Mutating an antibody Fv against a DUF3240 protein

How do you grip a surface that offers mostly small side chains? The site on this DUF3240 domain-containing protein from Stenotrophomonas pictorum spans helices and adjoining loops, with alanines, valines and leucines mixed among polar residues. Covering the nonpolar patches takes a close fit, and any polar group buried along the way needs a hydrogen-bond partner.

Target: MMPRVRLCLTFPRSLEATISDVLIAAPGLPGFTLISVEGHGGDFVNASTAERVRGRMDQRVLWMLVDQEKHQQVLALLRATVVSNLVHWWLEPVLDGGQLA

Starting Fv: VH: DVQLKQSGPGLVQPSQSLSITCTVSGFSLSDYNFHWVRQSPGKGLEWLGVISKHGDTAYNAAFISRLTISKDNSKSQVFFKMNSLQANDTGIYYCGRGRQLNAMYYWGQGTSVTVSS VL: DIQMTQTTSSLSASLGDRVTISCRASQDIYEVLNWYQQKPDGTVKLLIYYASRLHSGVPSRFSGSGSGTDYSLTISNLEQEDIATYFCQQAASFPRTFGGGTKLEIK

Folding the sequences together gives this model.
């Protein structure tokens, strides 16, 4: 039995298309969920003009339910394509899950 | 048509700086990542660094203290600058455009660099 | 850094032969591996990306395979234009790293 985890990523809006395209194009990966969020309390070096005016960051959260071993493949694919220190990731344990039907 | 044309001096004195410009045509520089790779006389290819379509950089740690990669999207130019060259920096330097999984689909013609005392 | 090893540095074969060039990574690279061809004049072309994906315009006699740490490039029905040095490259981690190359000669 492979343990399952939720792989979570946070990143700026500017990286949304790049990260999404990598994950959509990759064979054998499950789907992901993408959420638009507001970042607070960071510096604004990479902020757009609108973000600087409003004092908050336009960010994304992405998660994917994967077998634990598969998360390393996902990170390798992202590292192959994405050049940024603004992408943060972590794993969350999943106790149980499945399709309702 | 896609072209990557490299220019820059080929002969460099020890401890001096190397500057190479990669001028691109046939596409927008803001749509792709660009890599720099060198090939030393020992026939080894070494990845030096990358600049993303968004302007973010990553460098090989062995070169990070003396290497700067930058670009000017409006001039369709990617710039490579490496300081403090020594004899073992002699080789052929390539720029390349990344695409699927940042495989280098297009390579410049190479800039032969000789560092002699 | 991930070390990429091509244990065969040169290889001789006849026209029409099938040849296989091996590449080993020092750790799992999750098939994030590319193959390049460098012709004697120094020009470099991508052949295979993601271990087994044939780049557009590359002849179908080229194929890639492997997983984990062990990968290979196979050239079936060798042709004169295949005289080149072949390099593997991992892109699973920073820095990207290349194998030492395998020079292919045709007798």
């Amino acid at each position: 039995m492979m343990p399952r985890v939720r792989l979570c990523l946070t990143f700026p809006r500017s990286l949304e298309a790049t990260i999404s395209d990598v994950l959509i194009a990759a064979p054998g990966l499950p789907g992901f969920t993408l959420i638009s969020v507001e970042g607070h309390g960071g510096d604004f070096v990479n902020a757009s003009t609108a973000e600087r005016v409003r004092g908050r960051m336009d960010q994304r959260v992405l998660w994917m339910l994967v077998d634990q071993e598969k998360h390393q493949q996902v990170l390798a694919l992202l590292r192959a394509t994405v050049v940024s220190n603004l992408v943060h990731w972590w794993l969350e344990p999943v106790l149980d899950g499945g399709q309702l039907a | 048509d896609v072209q990557l044309k490299q220019s820059g001096p080929g002969l460099v004195q020890p401890s001096q700086s190397l500057s190479i410009t990669c001028t691109v045509s046939g596409f927008s520089l803001s749509d792709y990542n660009f890599h720099w790779v060198r090939q030393s006389p020992g026939k080894g290819l070494e990845w030096l660094g990358v600049i993303s379509k968004h302007g973010d950089t990553a460098y090989n740690a062995a070169f990070i203290s003396r290497l700067t990669i930058s670009k000017d999207n409006s001039k369709s130019q990617v710039f490579f600058k490496m300081n403090s060259l020594q004899a073992n920096d002699t080789g052929i330097y390539y720029c390349g455009r990344g695409r699927q999984l940042n495989a280098m689909y297009y390579w410049g013609q190479g800039t032969s660099v000789t560092v002699s005392s | 850094d991930i070390q990429m090893t091509q244990t065969t540095s040169s290889l001789s074969a006849s026209l029409g032969d099938r040849v296989t060039i091996s590449c080993r990574a020092s750790q799992d690279i999750y098939e994030v591996l590319n193959w390049y061809q460098q012709k004697p004049d120094g020009t470099v072309k991508l052949l295979i990306y993601y271990a087994s994906r044939l780049h557009s315009g590359v002849p179908s006699r080229f194929s890639g395979s492997g997983s984990g740490t062990d990968y290979s490039l196979t050239i079936s029905n060798l042709e004169q234009e295949d005289i080149a040095t072949y390099f593997c490259q991992q892109a699973a981690s920073f820095p990207r790293t290349f194998g030492g190359g395998t020079k292919l000669e045709i007798k």

All structures and binding outcomes here are computational estimates, and none has been measured. H: and L: mark the antibody's heavy and light chains, each numbered sequentially, and unprefixed residues belong to the target.

At the start, the light chain lies along the helix from Gln72 to Ala80, while CDR-H2 covers Val83 and reaches Ser14 and Thr18. Each variant is compared with the parent, meaning the best design so far, and its mutations are kept only if it becomes the new parent.

1. H:S30T + L:A91T is predicted to be beneficial and becomes the parent. In CDR-L3, L:Thr91 sits against Ala80 and keeps the backbone-to-backbone hydrogen bond that alanine made. H:30, in CDR-H1, has no lasting target contact as either residue. Elsewhere, the H:Asn33 bond to Thr81 and the H:Asp56 packing against Val83 disappear, so the contacts don't explain the gain.

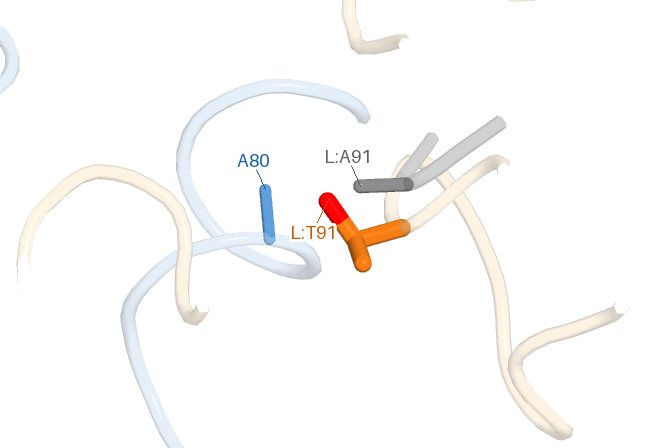
L:A91T beside Ala80, with the old side chain gray, the new one orange and target residues blue, as in all the close-ups. These views use one predicted model apiece and draw its polar contacts as dashes; the text counts only contacts that most of the models share.

2. H:S52V + H:D56I is predicted to be strongly deleterious, and the model cannot place the antibody reliably. In the parent's CDR-H2, H:Ser52 rests against Val83 and H:Asp56 grazes Asn46, Val83 and Ser84. Adding hydrocarbon near a valine sounds reasonable, but two β-branched side chains may crowd this partly polar edge.

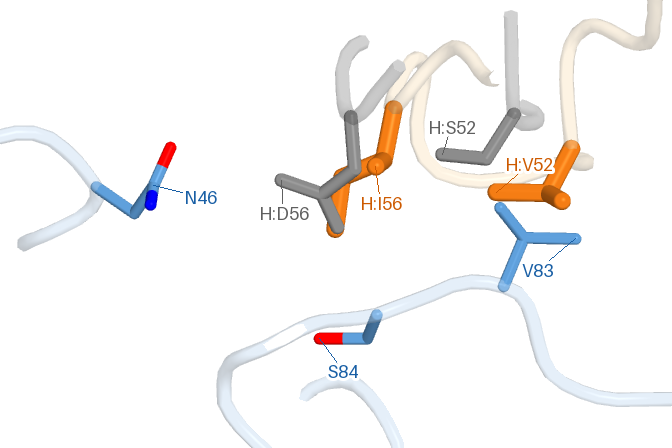
H:S52V and H:D56I near Asn46, Val83 and Ser84.

3. For H:V50F + H:T57V + L:Y30R + L:V32L, the prediction is strongly deleterious, with no dependable binding mode. H:Val50 and, marginally, H:Thr57 had met Val83. In CDR-L1, L:Tyr30 had covered Gln72, Gln73 and Ala76, with L:Val32 also against Ala76. Enlarging both valines while swapping a flat ring for a flexible cation could spoil the fit on either side.

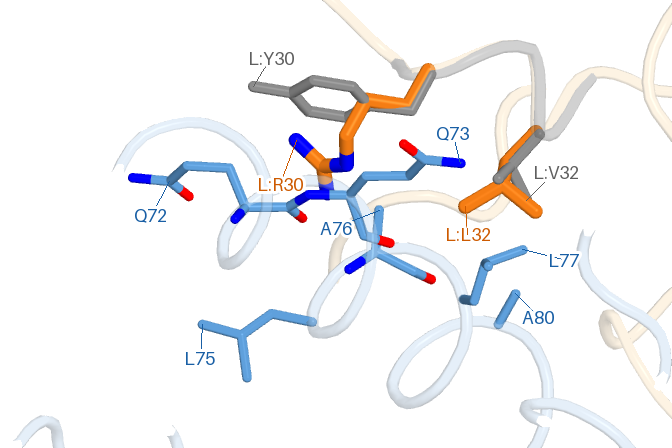
L:Y30R and L:V32L laid onto the parent's pose, beside Gln72, Gln73, Ala76 and Leu77.

4. H:A58S + L:R96N is predicted to be deleterious. L:Arg96 in CDR-L3 hydrogen-bonds to the backbone of Arg79 and Ala80, whereas asparagine makes no stable contact. H:58 only brushes Val83 either way. L:Thr91 also lets go of Ala80, and H:Asn102 of Thr81, though some heavy-chain contacts appear. Carbonyls at a helix end suit a positive donor, and asparagine is probably too short to reach them.

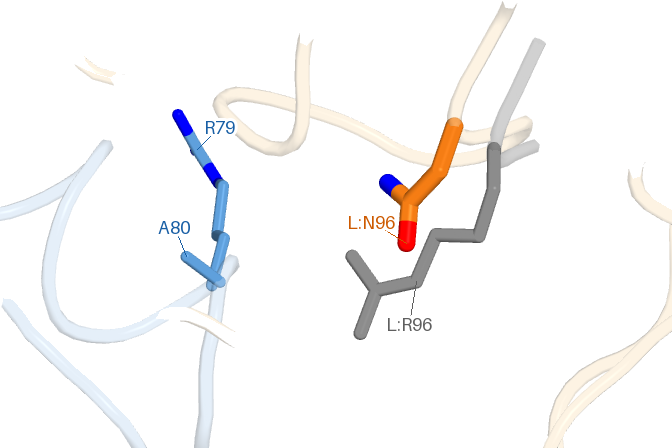
L:R96N beside Arg79 and Ala80.

5. H:D56E + H:L101M comes out neutral in the prediction. The longer H:Glu56 reaches Ser84, packing and hydrogen-bonding there, and in CDR-H3 methionine covers Ala80 as leucine did. Meanwhile H:His54 loses its bond to Ser14, and L:Arg96 its bond to Ala80. Gains and losses may simply cancel.

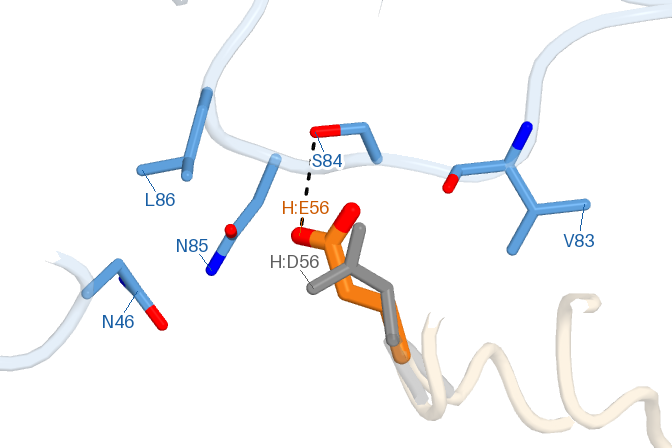
H:D56E near Asn46, Val83 and Ser84.

6. H:N102T + L:V32I + L:T91A + L:A92P is predicted to be strongly deleterious and yields no trustworthy complex. H:Asn102 in CDR-H3 had bonded to the backbone of Ala80 and Thr81, which the shorter threonine may not manage. L:Val32 and L:Thr91 had met Ala76 and Ala80 respectively. Proline at the lightly contacting L:92 could also distort CDR-L3, so no single cause stands out.

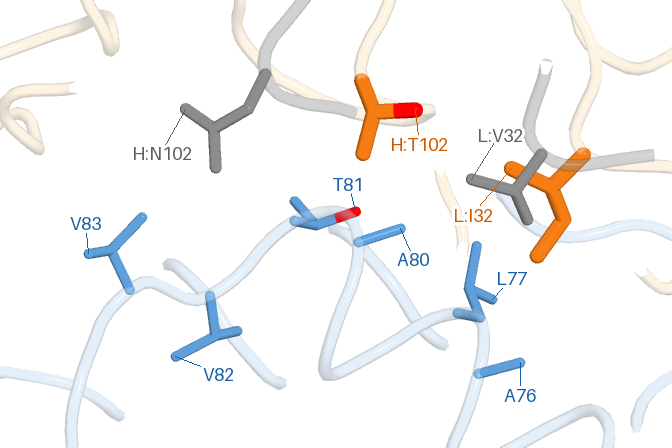
H:N102T and L:V32I around Ala76, Leu77, Ala80 and Thr81.

7. With L:Y30M + L:Y50T, the predicted effect is strongly deleterious, and the docking becomes uncertain. L:Tyr30 had spanned Gln72, Gln73 and Ala76, while L:Tyr50 in CDR-L2 had leaned on Leu77. Tyrosine's broad ring and polar tip suit such a mixed helix face, and losing both rings probably leaves it poorly covered.

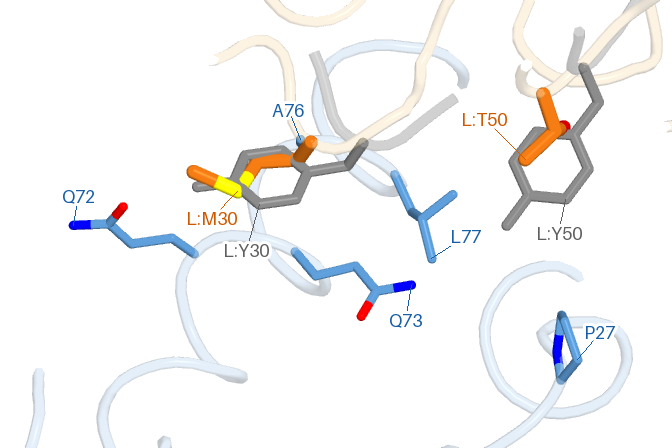
L:Y30M and L:Y50T near Gln72, Gln73, Ala76 and Leu77.

8. H:N33D + L:T91A is predicted to be neutral. In CDR-H1, aspartate skims Thr81 and Val83 just as asparagine did. The restored L:Ala91 keeps both the packing and the backbone bond with Ala80, and L:Ala92 settles against Ala76. A main-chain bond needs no particular side chain, which may be why either small residue serves at L:91.

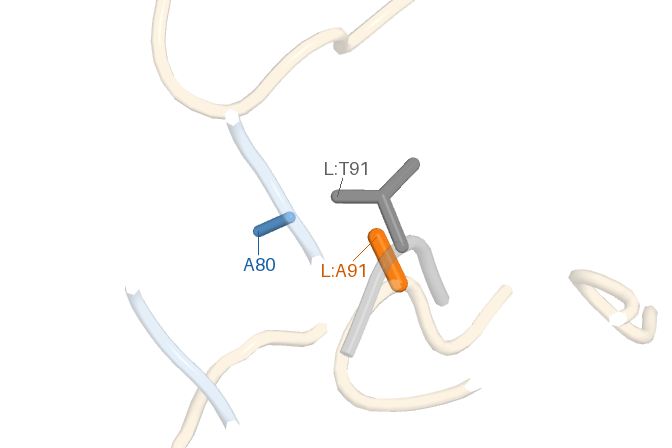
L:T91A beside Ala80.

9. H:K53D + L:F94V is deleterious by prediction. The L:Phe94 ring in CDR-L3 lies against Arg79, and valine loses that contact. H:53 stays at the fringe of Thr18 despite its reversed charge. New contacts from H:Asn33, H:Leu101 and L:Tyr50 don't compensate. The missing ring is the likelier cause, since aromatic faces pair well with arginine.

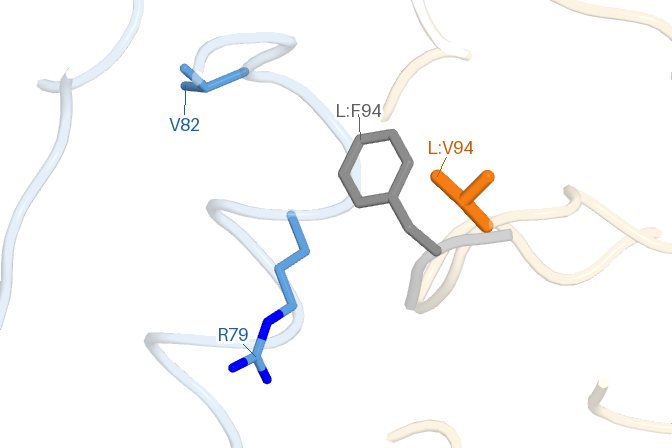
L:F94V near Arg79 and Val82.

10. H:K53E + H:D56L + H:L101V + L:F94L is predicted to be strongly deleterious, leaving the binding mode unresolved. H:Lys53 and H:Asp56 had been peripheral, but H:Leu101 had covered Ala80 and L:Phe94 had flanked Arg79. Shortening the leucine and removing the ring plausibly loosens the hold on the helix end.

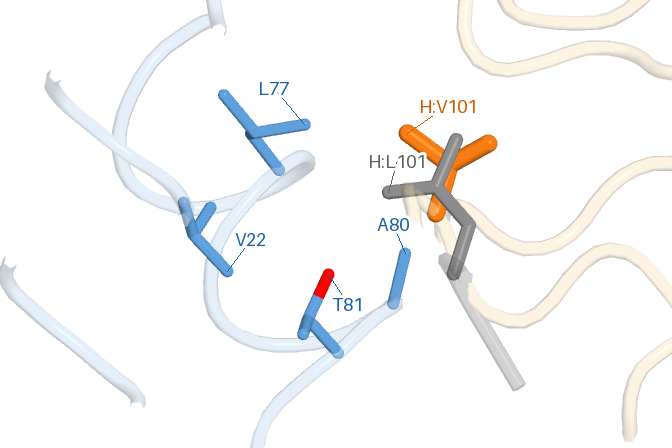
H:L101V among Val22, Leu77, Ala80 and Thr81.

11. H:V50L + H:L101P + L:Y30K + L:R96Y is predicted to be strongly deleterious, with no convincing placement. The original residues had engaged Val83, Ala80, the Gln72 to Ala76 patch and the Arg79 and Ala80 backbone, respectively. Tyrosine lacks arginine's charge and flexibility, and proline constrains CDR-H3, but the effects can't be separated.

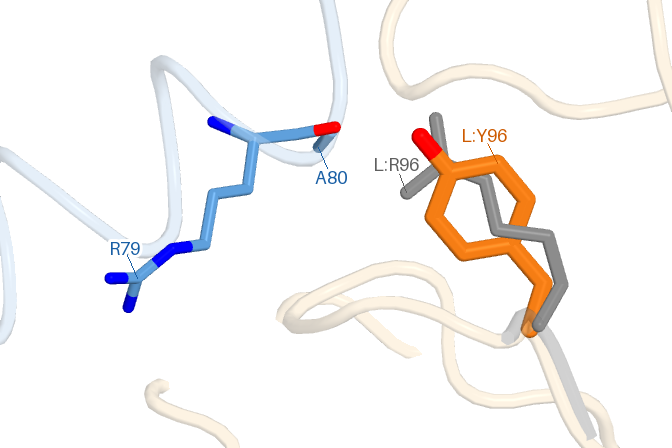
L:R96Y laid onto the parent's pose, beside Arg79 and Ala80.

12. H:R99G + L:V32I + L:F94Y + L:R96K is predicted to be beneficial and takes over as parent. L:Ile32 extends valine's Ala76 contact to Leu77 and Ala80. L:Tyr94 stays against Arg79 and adds a hydrogen bond to the Val82 backbone. L:Lys96 keeps the backbone bond to Arg79, though not to Ala80, and H:99 in CDR-H3 has no persistent contact before or after. H:Asp56 regains Val83, while L:Thr91 loses its hold on Ala80. The extra methylene and hydroxyl are plausible contributors, but neither is tested alone.

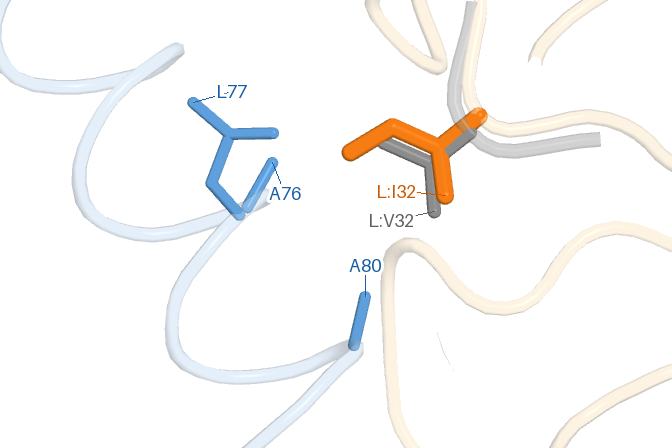
L:V32I beside Ala76, Leu77 and Ala80.

13. The prediction for H:L101I + L:Y30W + L:I32F + L:Y94L is strongly deleterious. L:Trp30 and L:Phe32 cover the same residues as their predecessors, but the L:Tyr30 bond to Gln72 is gone. L:Leu94 holds neither Arg79 nor Val82, and H:Ile101 only grazes Ala80 and Thr81. L:Thr91 recovers Ala80 as H:Asp56 loses Val83. Larger rings apparently can't make up for these losses.

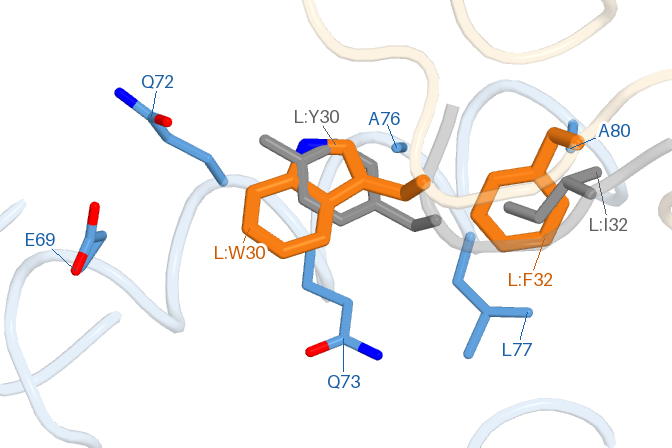
L:Y30W and L:I32F along Gln72, Gln73, Ala76, Leu77 and Ala80.

14. H:N33Y + H:T57E + L:T91Y + L:A92L is predicted to be strongly deleterious, and no reliable complex emerges. All four positions had made only glancing contact, the heavy-chain pair near Val83 and the light-chain pair near Ala76, Arg79 and Ala80. Every replacement is larger, so crowding is a reasonable guess: a light contact need not mean spare room.

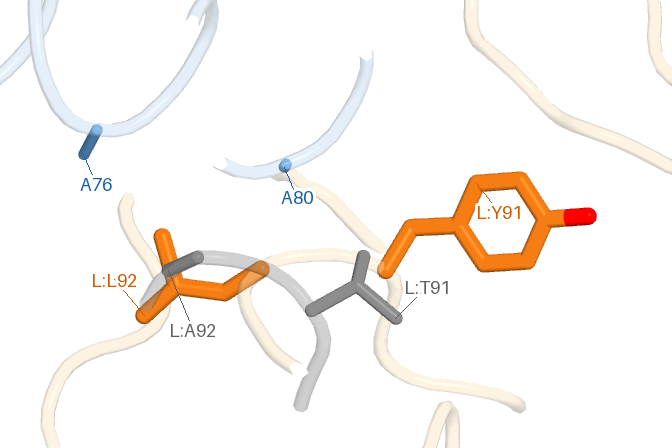
L:T91Y and L:A92L near Ala76 and Ala80.

15. H:T57N + H:N102L has a deleterious predicted effect. H:Leu102 packs against Ala80 and Val83 and bonds to Ala80 through its main chain, but asparagine's bond to Thr81 is lost. H:57 remains marginal, and H:Asp56 slips off Val83. The target backbone here seems better served by an amide than by extra hydrocarbon.

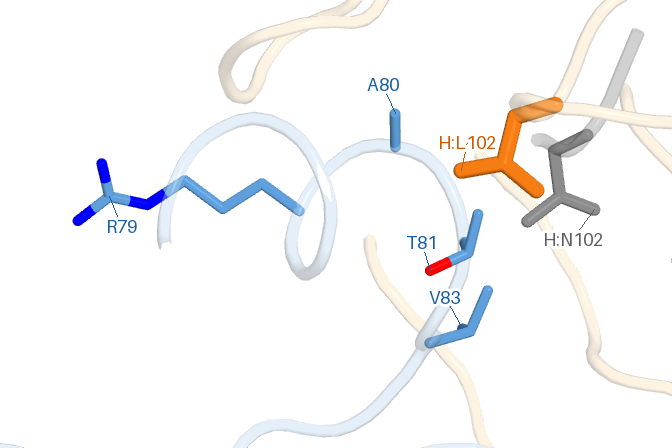
H:N102L among Arg79, Ala80, Thr81 and Val83.

16. H:A58D + H:N102A + L:T91V + L:Y94F is predicted to be deleterious. H:Ala102 gives up the bonds to Ala80 and Thr81, L:Phe94 loses Val82 and Arg79, and H:58 still just skims Val83. L:Val91 gains packing against Ala80, but H:Leu101 and L:Ile32 lose theirs, and L:Lys96 releases Arg79. Despite new contacts from H:Asn33 and L:Tyr50, removing donors seems to loosen the whole cluster.

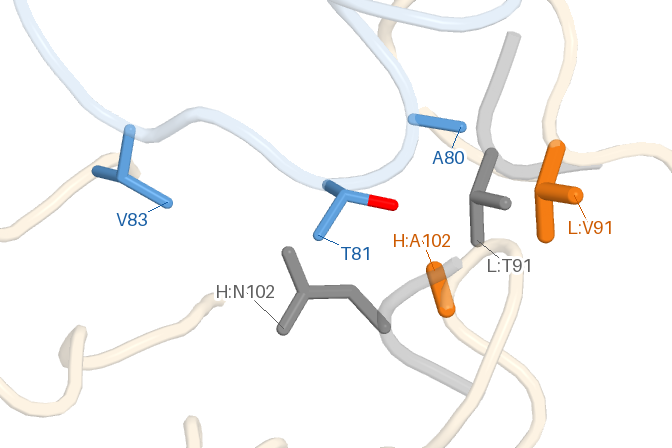
H:N102A and L:T91V near Ala80, Thr81 and Val83.

17. H:Q100T + L:S93G is predicted to be neutral. H:100 in CDR-H3 makes no regular target contact as either residue, and L:93 in CDR-L3 goes from none to brushing Arg79. Neither side chain appears to contribute much directly.

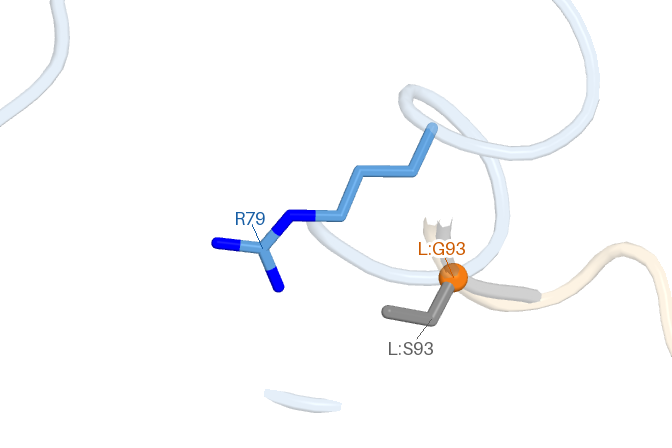
L:S93G near Arg79.

18. H:D56R + H:L101Q + H:N102F + L:A92I is predicted to be strongly deleterious, without a credible docked arrangement. H:Asp56 had rested against Val83, H:Leu101 had covered Ala80, H:Asn102 had bonded to the backbone, and L:Ala92 had grazed the helix. Putting an amide at the nonpolar contact and a ring at the hydrogen-bonding one probably mismatches both.

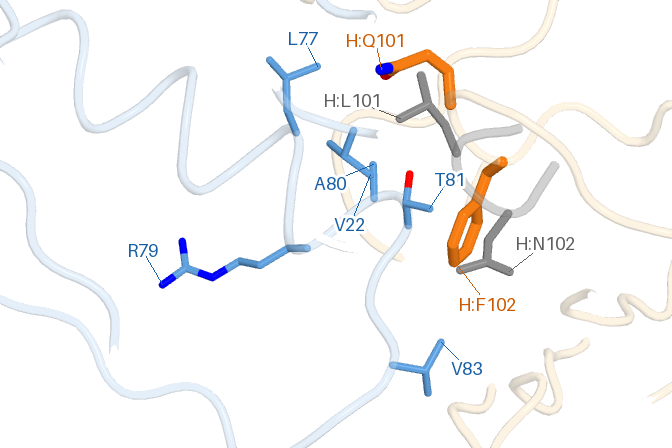
H:L101Q and H:N102F around Leu77, Ala80, Thr81 and Val83.

The best design overall is variant 12, carrying H:S30T + H:R99G + L:V32I + L:A91T + L:F94Y + L:R96K. It is predicted to bind far better than the start, although its modelled interface is only moderately confident.

Final Fv: VH: DVQLKQSGPGLVQPSQSLSITCTVSGFSLTDYNFHWVRQSPGKGLEWLGVISKHGDTAYNAAFISRLTISKDNSKSQVFFKMNSLQANDTGIYYCGRGGQLNAMYYWGQGTSVTVSS VL: DIQMTQTTSSLSASLGDRVTISCRASQDIYEILNWYQQKPDGTVKLLIYYASRLHSGVPSRFSGSGSGTDYSLTISNLEQEDIATYFCQQTASYPKTFGGGTKLEIK

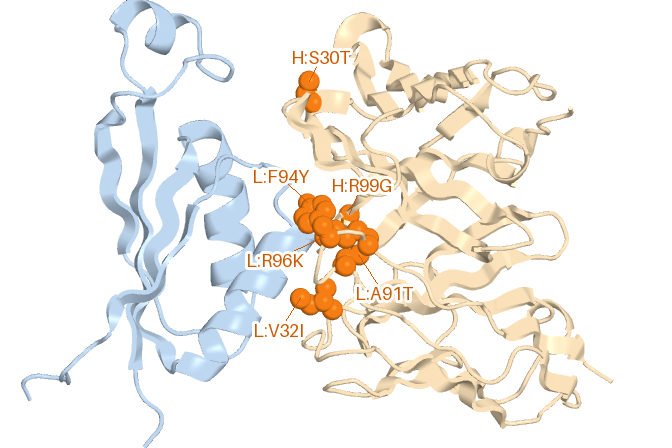
The final complex, with the target pale blue, the antibody pale orange and side chains that differ from the start as orange spheres.

So what does this target want? Mutations always came in groups, so each position's preference is an inference. The predictions favor hydrogen-bond donors aimed at the backbone from Arg79 to Val82: asparagine at H:102, lysine or arginine at L:96, and tyrosine at L:94, whose ring also lies against Arg79. Around them, they favor medium-sized nonpolar side chains, with isoleucine at L:32 over Ala76, Leu77 and Ala80, and leucine or perhaps methionine at H:101. L:Tyr30 covers the glutamine end of the helix, compact H:Val50 and H:Ser52 meet Val83 alongside H:Asp56, and H:His54 reaches the Ser14 backbone.

The predictions argue against removing the donors, replacing the rings at L:30 and L:94 with non-aromatic residues, adding bulk at L:91, L:92 or around Val83, and putting proline into either CDR3.